Engineer: The target is kinesin light chain from Rotaria.

Target sequence: MALVIFQKHRPLDHPDLGIAHNSIGSVYGSLGEHDLAMEHFNLSLKIYKKSLPPEHPHVAMTLENMGLAHEDNDDLEQALVFYKKAASIFRHCLPLTHPRVIEIESDVQRILSSLK

Starting minibinder: MTVLEYLILRFIQFQEYARRKIREMRDKGSSTEEIVRMYLKARRRLYESIKDYFGGDEEAFLSFVDYVSRYVRQ

Here is the predicted structure of the unmutated complex.
């Protein structure tokens, strides 16, 4: 599954630096450095905006990571905003039965339940 | 051990290294540019050591890194 997806997803202008910033943002999140994590995630999105269509899987992955970072920071309303943005992109790019679509929809429902 | 399990393990080892190094560099006051440069160098070393599993397709490797990184966070 994962290898097949990775091999089939080869855009001509792959935004290597955007992927690096997304990864560094995730590292900062794991270190509890929320503001630094968000700074790097925003840099990633800025790079993607210049090099990728707005409804690209890399954009959705970074938005999902921003949702996770907000959830880890107990900012559930903002986490929901980012998860919904990511879900919208994944539904555009992938079949509804795809594991990523199912996972992000589950994340949205989990956050909605927590806000009650 | 399967190929996928091996690749995930290699990524976990790389991520643990990167996490420690980023913390050290941040504590030392390293710039964002220095941290990005260190991260790209370390990721390049990982790629070079496992690239045959991706048929030398660096974009496939980078997509794998993006996908797996979310599942190996704290």
């Amino acid at each position: 599954m994962a290898l097949v997806i990775f091999q089939k997803h080869r855009p001509l202008d792959h935004p290597d630096l955007g992927i690096a910033h997304n990864s560094i943002g995730s590292v900062y999140g794991s270190l509890g450095e929320h503001d630094l994590a968000m700074e790097h995630f925003n840099l990633s999105l800025k790079i993607y905006k210049k090099s990728l269509p707005p409804e690209h899987p890399h954009v959705a992955m970074t938005l999902e990571n921003m949702g996770l970072a907000h959830e880890d920071n107990d900012d559930l309303e903002q986490a929901l905003v980012f998860y919904k943005k990511a879900a919208s992109i994944f539904r555009h790019c992938l079949p509804l039965t795809h594991p990523r679509v199912i996972e992000i929809e589950s994340d949205v429902q989990r956050i909605l339940s927590s806000l009650k | 051990m399967t190929v996928l399990e091996y690749l995930i393990l290699r990524f976990i080892q790389f991520q643990e290294y990167a996490r420690r190094k980023i913390r050290e560099m941040r504590d030392k006051g390293s710039s964002t540019e220095e941290i990005v440069r260190m991260y790209l160098k370390a990721r390049r070393r990982l790629y070079e050591s496992i690239k045959d599993y991706f048929g030398g397709d660096e974009e496939a490797f980078l997509s794998f890194v993006d996908y797996v990184s979310r599942y190996v966070r704290q």

Analyst: All structures and effects here come from a prediction model, so real binding may differ.

Engineer: What does R23K do in the binder's first helix?

Analyst: Predicted binding is about unchanged. Lysine lies against target L31 as arginine does, so either long side chain seems adequate. The parent sequence keeps R23.

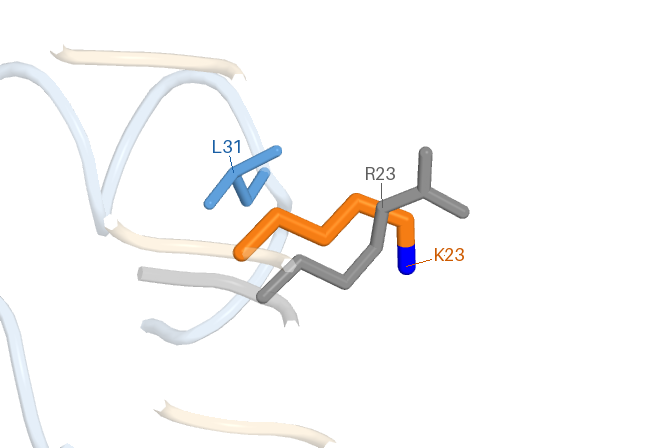
R23K beside target L31, with the old side chain gray, the new one orange and target residues blue. In every panel, a dashed line is a polar contact in that particular model; the discussion ignores those that don't recur across predictions.

Engineer: And I22L, next door?

Analyst: That variant is predicted to bind more tightly and becomes the parent sequence. Both residues meet target I24, V27 and Y28, but with leucine the backbone also hydrogen-bonds to Y28, and binder I35 reaches that ring. Branching farther from the backbone may suit this hydrophobic patch.

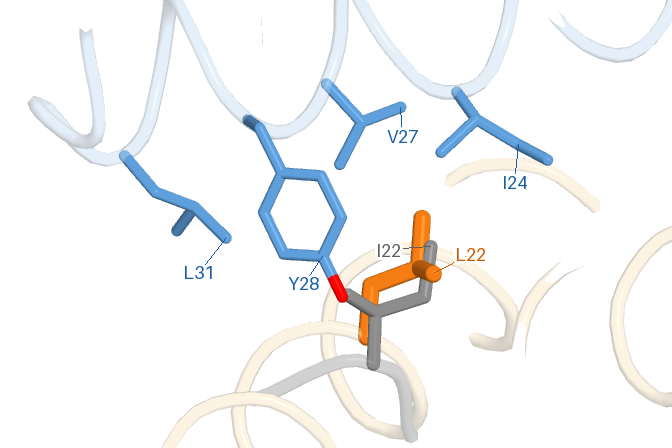
I22L with target I24, V27, Y28 and L31.

Engineer: What about E58F in the third helix?

Analyst: It is predicted to be harmless, but is not kept. Phenylalanine removes a negative charge near target D16 yet only grazes that residue, so the repulsion probably matters little.

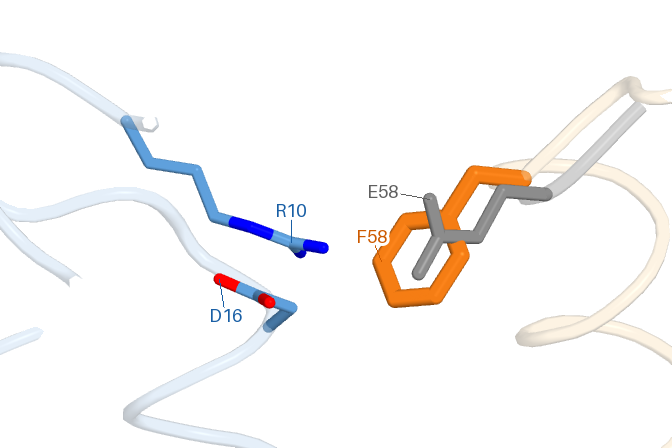
E58F with target R10 and D16.

Engineer: How does L22V+R43V+Y71N fare?

Analyst: It is predicted to bind far more weakly and is dropped. V22 loses target I24 and the hydrogen bond to Y28, while V43 cannot form arginine's salt bridge with target D16. Binder position 71, in the tail, makes little contact either way. The binder shifts, and no single mutation can be blamed.

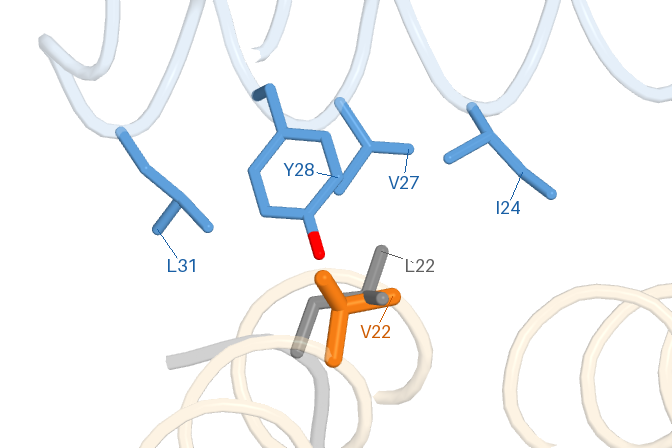
L22V with target I24, V27, Y28 and L31.

Engineer: What happens with T32I in the second helix?

Analyst: The prediction hardly moves, so T32 stays. Threonine's hydrogen bond to target E39 gives way to packing against target E39 and H40, apparently an even trade.

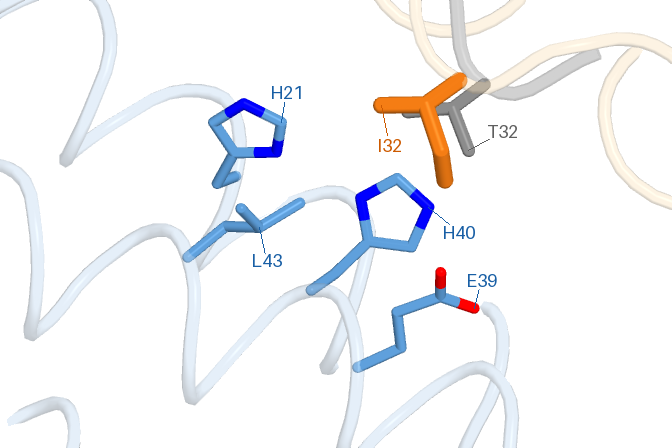
T32I with target H21, E39, H40 and L43.

Engineer: And L22I+D66Y?

Analyst: The pair is predicted to be harmful and is set aside. In the third helix, Y66 reaches target I19 and H58 as well as M61. However, the binder moves, position 22 loses its hydrogen bond, and binder R26 loses its salt bridge to target E33. Undoing I22L could explain the decline, so tyrosine's own effect is unclear.

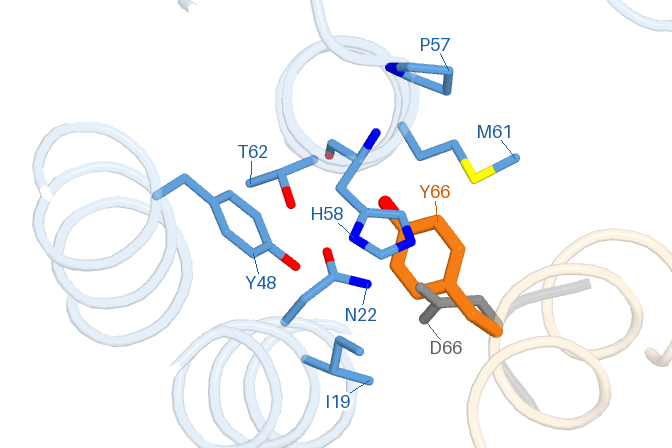
D66Y with nearby target residues, including I19, H58 and M61.

Engineer: What does V3T do, near the binder's N-terminus?

Analyst: It is predicted to be neutral. Neither residue makes lasting contact with the target, and the parent sequence retains valine.

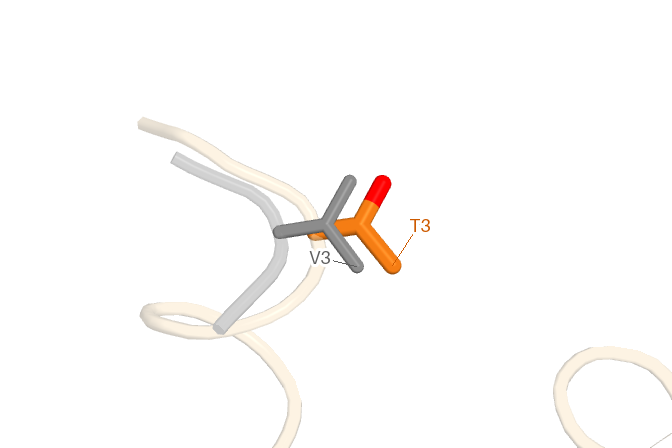
V3T, with no target residue close enough to show.

Engineer: How about L22S+D66T?

Analyst: This variant is predicted to bind much more weakly and is discarded. It has no reliable placement, so its contacts are unknown. Small, polar serine plausibly cannot replace leucine against target I24, V27 and Y28, but replacing D66 beside target M61 may contribute.

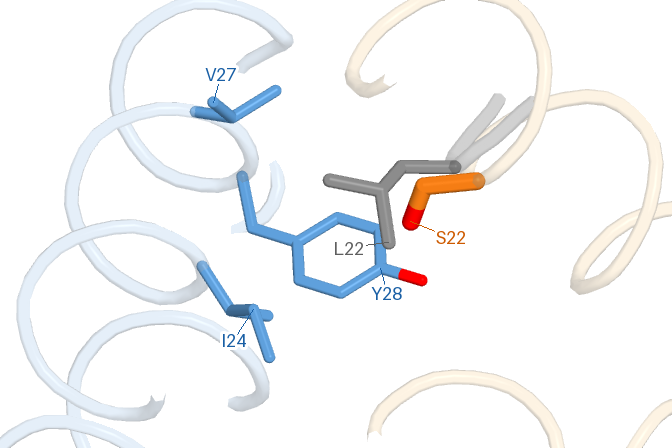
L22S laid onto the parent sequence's pose, with target I24, V27 and Y28.

Engineer: And Q15G+I35F?

Analyst: Together they are predicted to be very harmful, leaving the binding position uncertain, and neither is kept. In the parent sequence, Q15 only brushes target V27, while I35 rests on target I24 and Y28. Glycine might destabilize the first helix, or phenylalanine might crowd the second helix's contact.

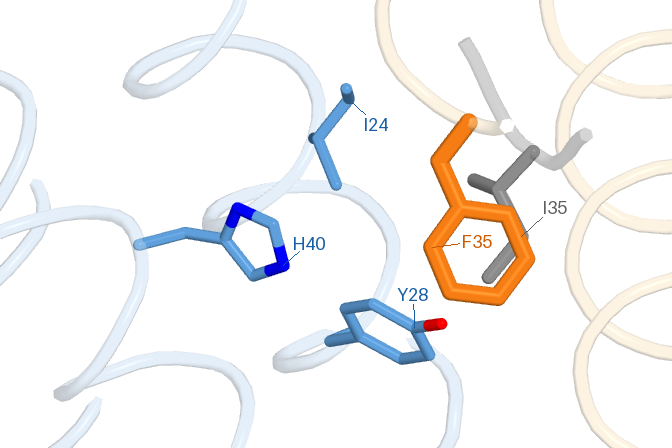
I35F with target I24, Y28 and H40.

Engineer: What about R19K in the first helix?

Analyst: Predicted binding stays about level, and R19 remains. Lysine still touches target V27 but gives up target L31 and the hydrogen bonds to target S30. Those contacts appear dispensable here.

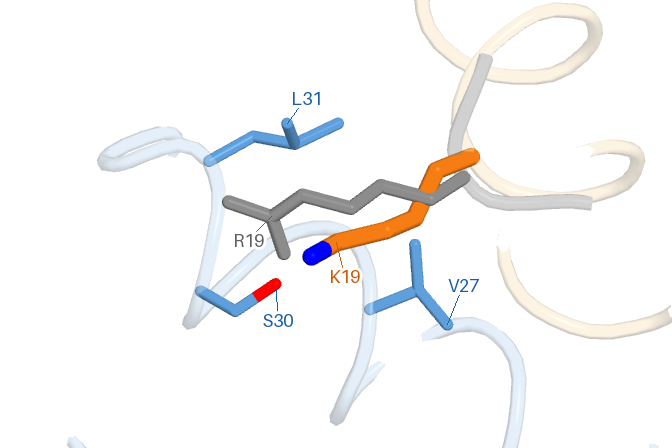
R19K with target V27, S30 and L31.

Engineer: And R26I, farther along that helix?

Analyst: It is predicted to bind more weakly, so it is not adopted. Isoleucine adds packing on target Y28 and keeps touching target E33 and L36, but cannot form arginine's salt bridge with E33. Binder L22 also loses its hydrogen bond. Extra hydrophobic contact apparently does not repay these losses.

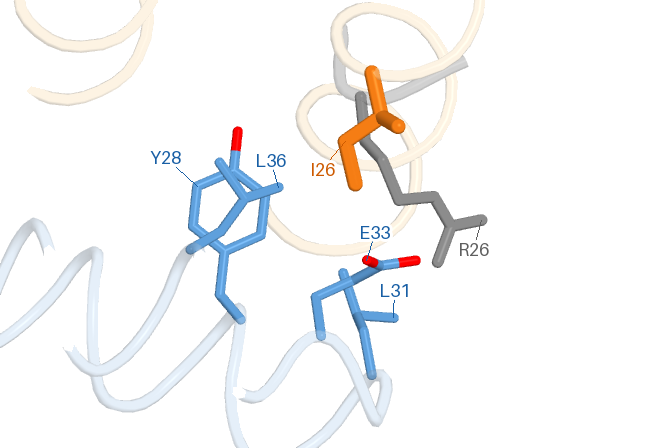
R26I with target Y28, L31, E33 and L36.

Engineer: What does R70Y do in the tail?

Analyst: It is predicted to make no real difference, and R70 stays. Arginine forms salt bridges with target E64 and E103 but sits near the like charge of target R100. Tyrosine instead hydrogen-bonds to R100 and E103, so losing both attraction and repulsion may balance out.

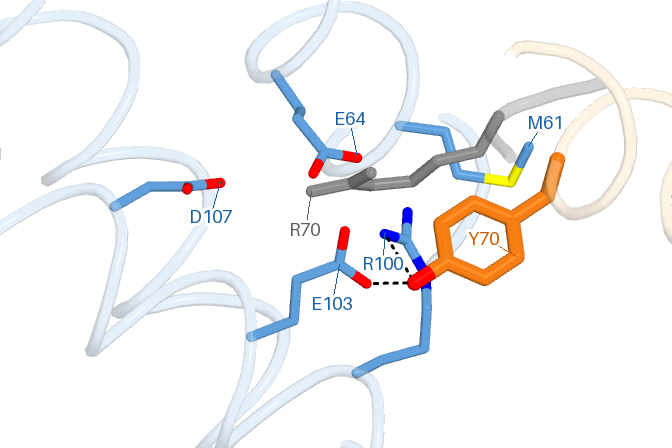
R70Y with nearby target residues, including E64, R100 and E103.

Engineer: How does Y39F+R73E compare?

Analyst: Far weaker binding is predicted, so the parent sequence stands. In the second helix, F39 still covers target A20, S23 and I24 but lacks the hydroxyl that bonds to S23. In the tail, the charge reversal removes the salt bridge to target D72. The binder shifts, and either loss could be responsible.

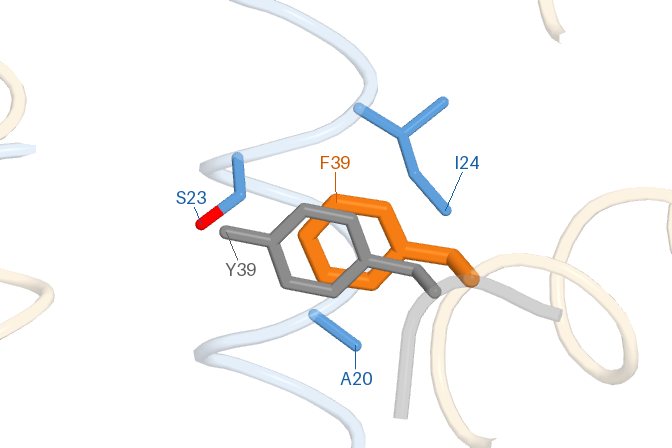
Y39F with target A20, S23 and I24.

Engineer: And M25L+R26K+D66N?

Analyst: This combination is predicted to bind more tightly and becomes the parent sequence. K26 keeps the salt bridge to target E33 and adds packing on target Y28, combining what arginine and isoleucine each offer. Position 25 still only skims Y28, position 66 still meets target M61, and binder Y71 gains a hydrogen bond to target E103. Lysine is a plausible cause, but is not isolated.

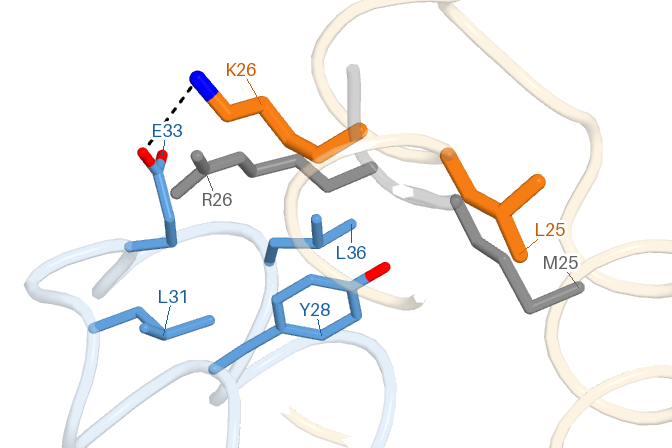
R26K and M25L with target Y28, L31, E33 and L36.

Engineer: What about E58F+N66D?

Analyst: The pair is predicted to be harmless, with no gain to carry forward. F58 scarcely meets target D16, and D66 lies on target M61 just as asparagine does, although binder Y71 loses its bond to target E103. Since E58F alone is also neutral, D66N probably is not the main source of the preceding gain.

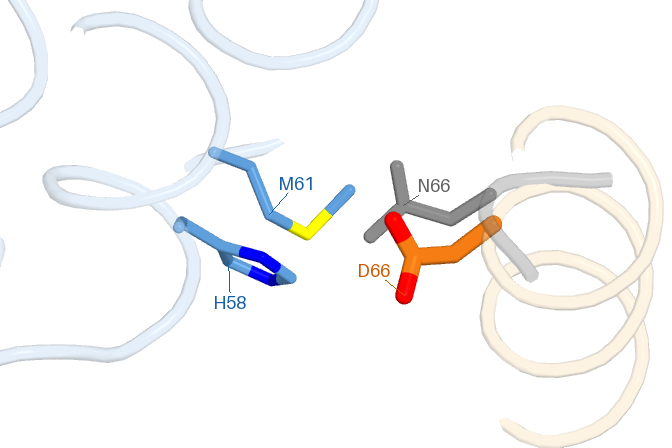
N66D with target H58 and M61.

Engineer: And F64L+Y67S in the third helix?

Analyst: They are predicted to be helpful, and both are kept. Neither old residue holds steady contact in the parent sequence; L64 has none either, and S67 only brushes target M61 and R100. The binder shifts, though, and its N66 now touches target I19 and hydrogen-bonds to target N22 and H58. Smaller side chains may let the helix settle differently, but their separate contributions are unknown.

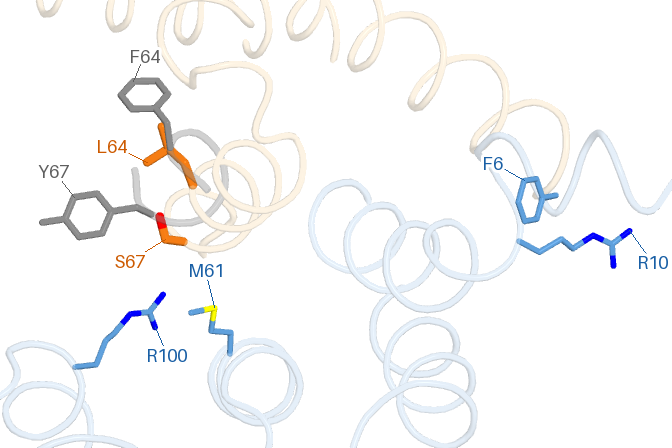
Y67S and F64L with target F6, R10, M61 and R100.

Engineer: Which design is best overall?

Analyst: The one carrying I22L+M25L+R26K+F64L+D66N+Y67S, which is predicted to bind far more tightly than the start, with a confidently modelled interface.

Final sequence: MTVLEYLILRFIQFQEYARRKLRELKDKGSSTEEIVRMYLKARRRLYESIKDYFGGDEEAFLSLVNSVSRYVRQ

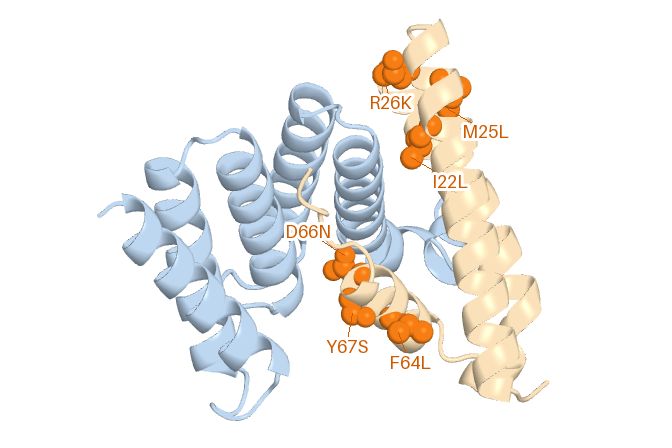
The final complex, with the target pale blue, the binder pale orange and side chains that differ from the start as orange spheres.

Engineer: What does this target want from a binder?

Analyst: The predictions favor hydrophobic packing on target I24, V27 and Y28, with leucine preferred over isoleucine at binder position 22 and I35 alongside. Binder position 26 favors a long, positive side chain that pairs with target E33. The best design also retains Y39, whose ring and hydroxyl engage target S23 and its neighbors, and R43 opposite target D16, though neither is tested alone.

Farther along the binder, the predictions favor L64 and S67 together, with polar N66 bonding to target N22 and H58. In that arrangement, binder Y71 nestles among target F41, N65, L68 and A69, while binder R70 and R73 pair with acidic target residues, E64 and E103 for the first and E71 for the second.

Binder positions 3, 19, 23, 32, 58 and 70 tolerate the replacements tried. The predictions argue against swapping the charge at 26 for isoleucine. Valine or serine at 22, glycine at 15, phenylalanine at 35 or 39, valine at 43 and glutamate at 73 also warrant caution, although each appears only in combination with other mutations.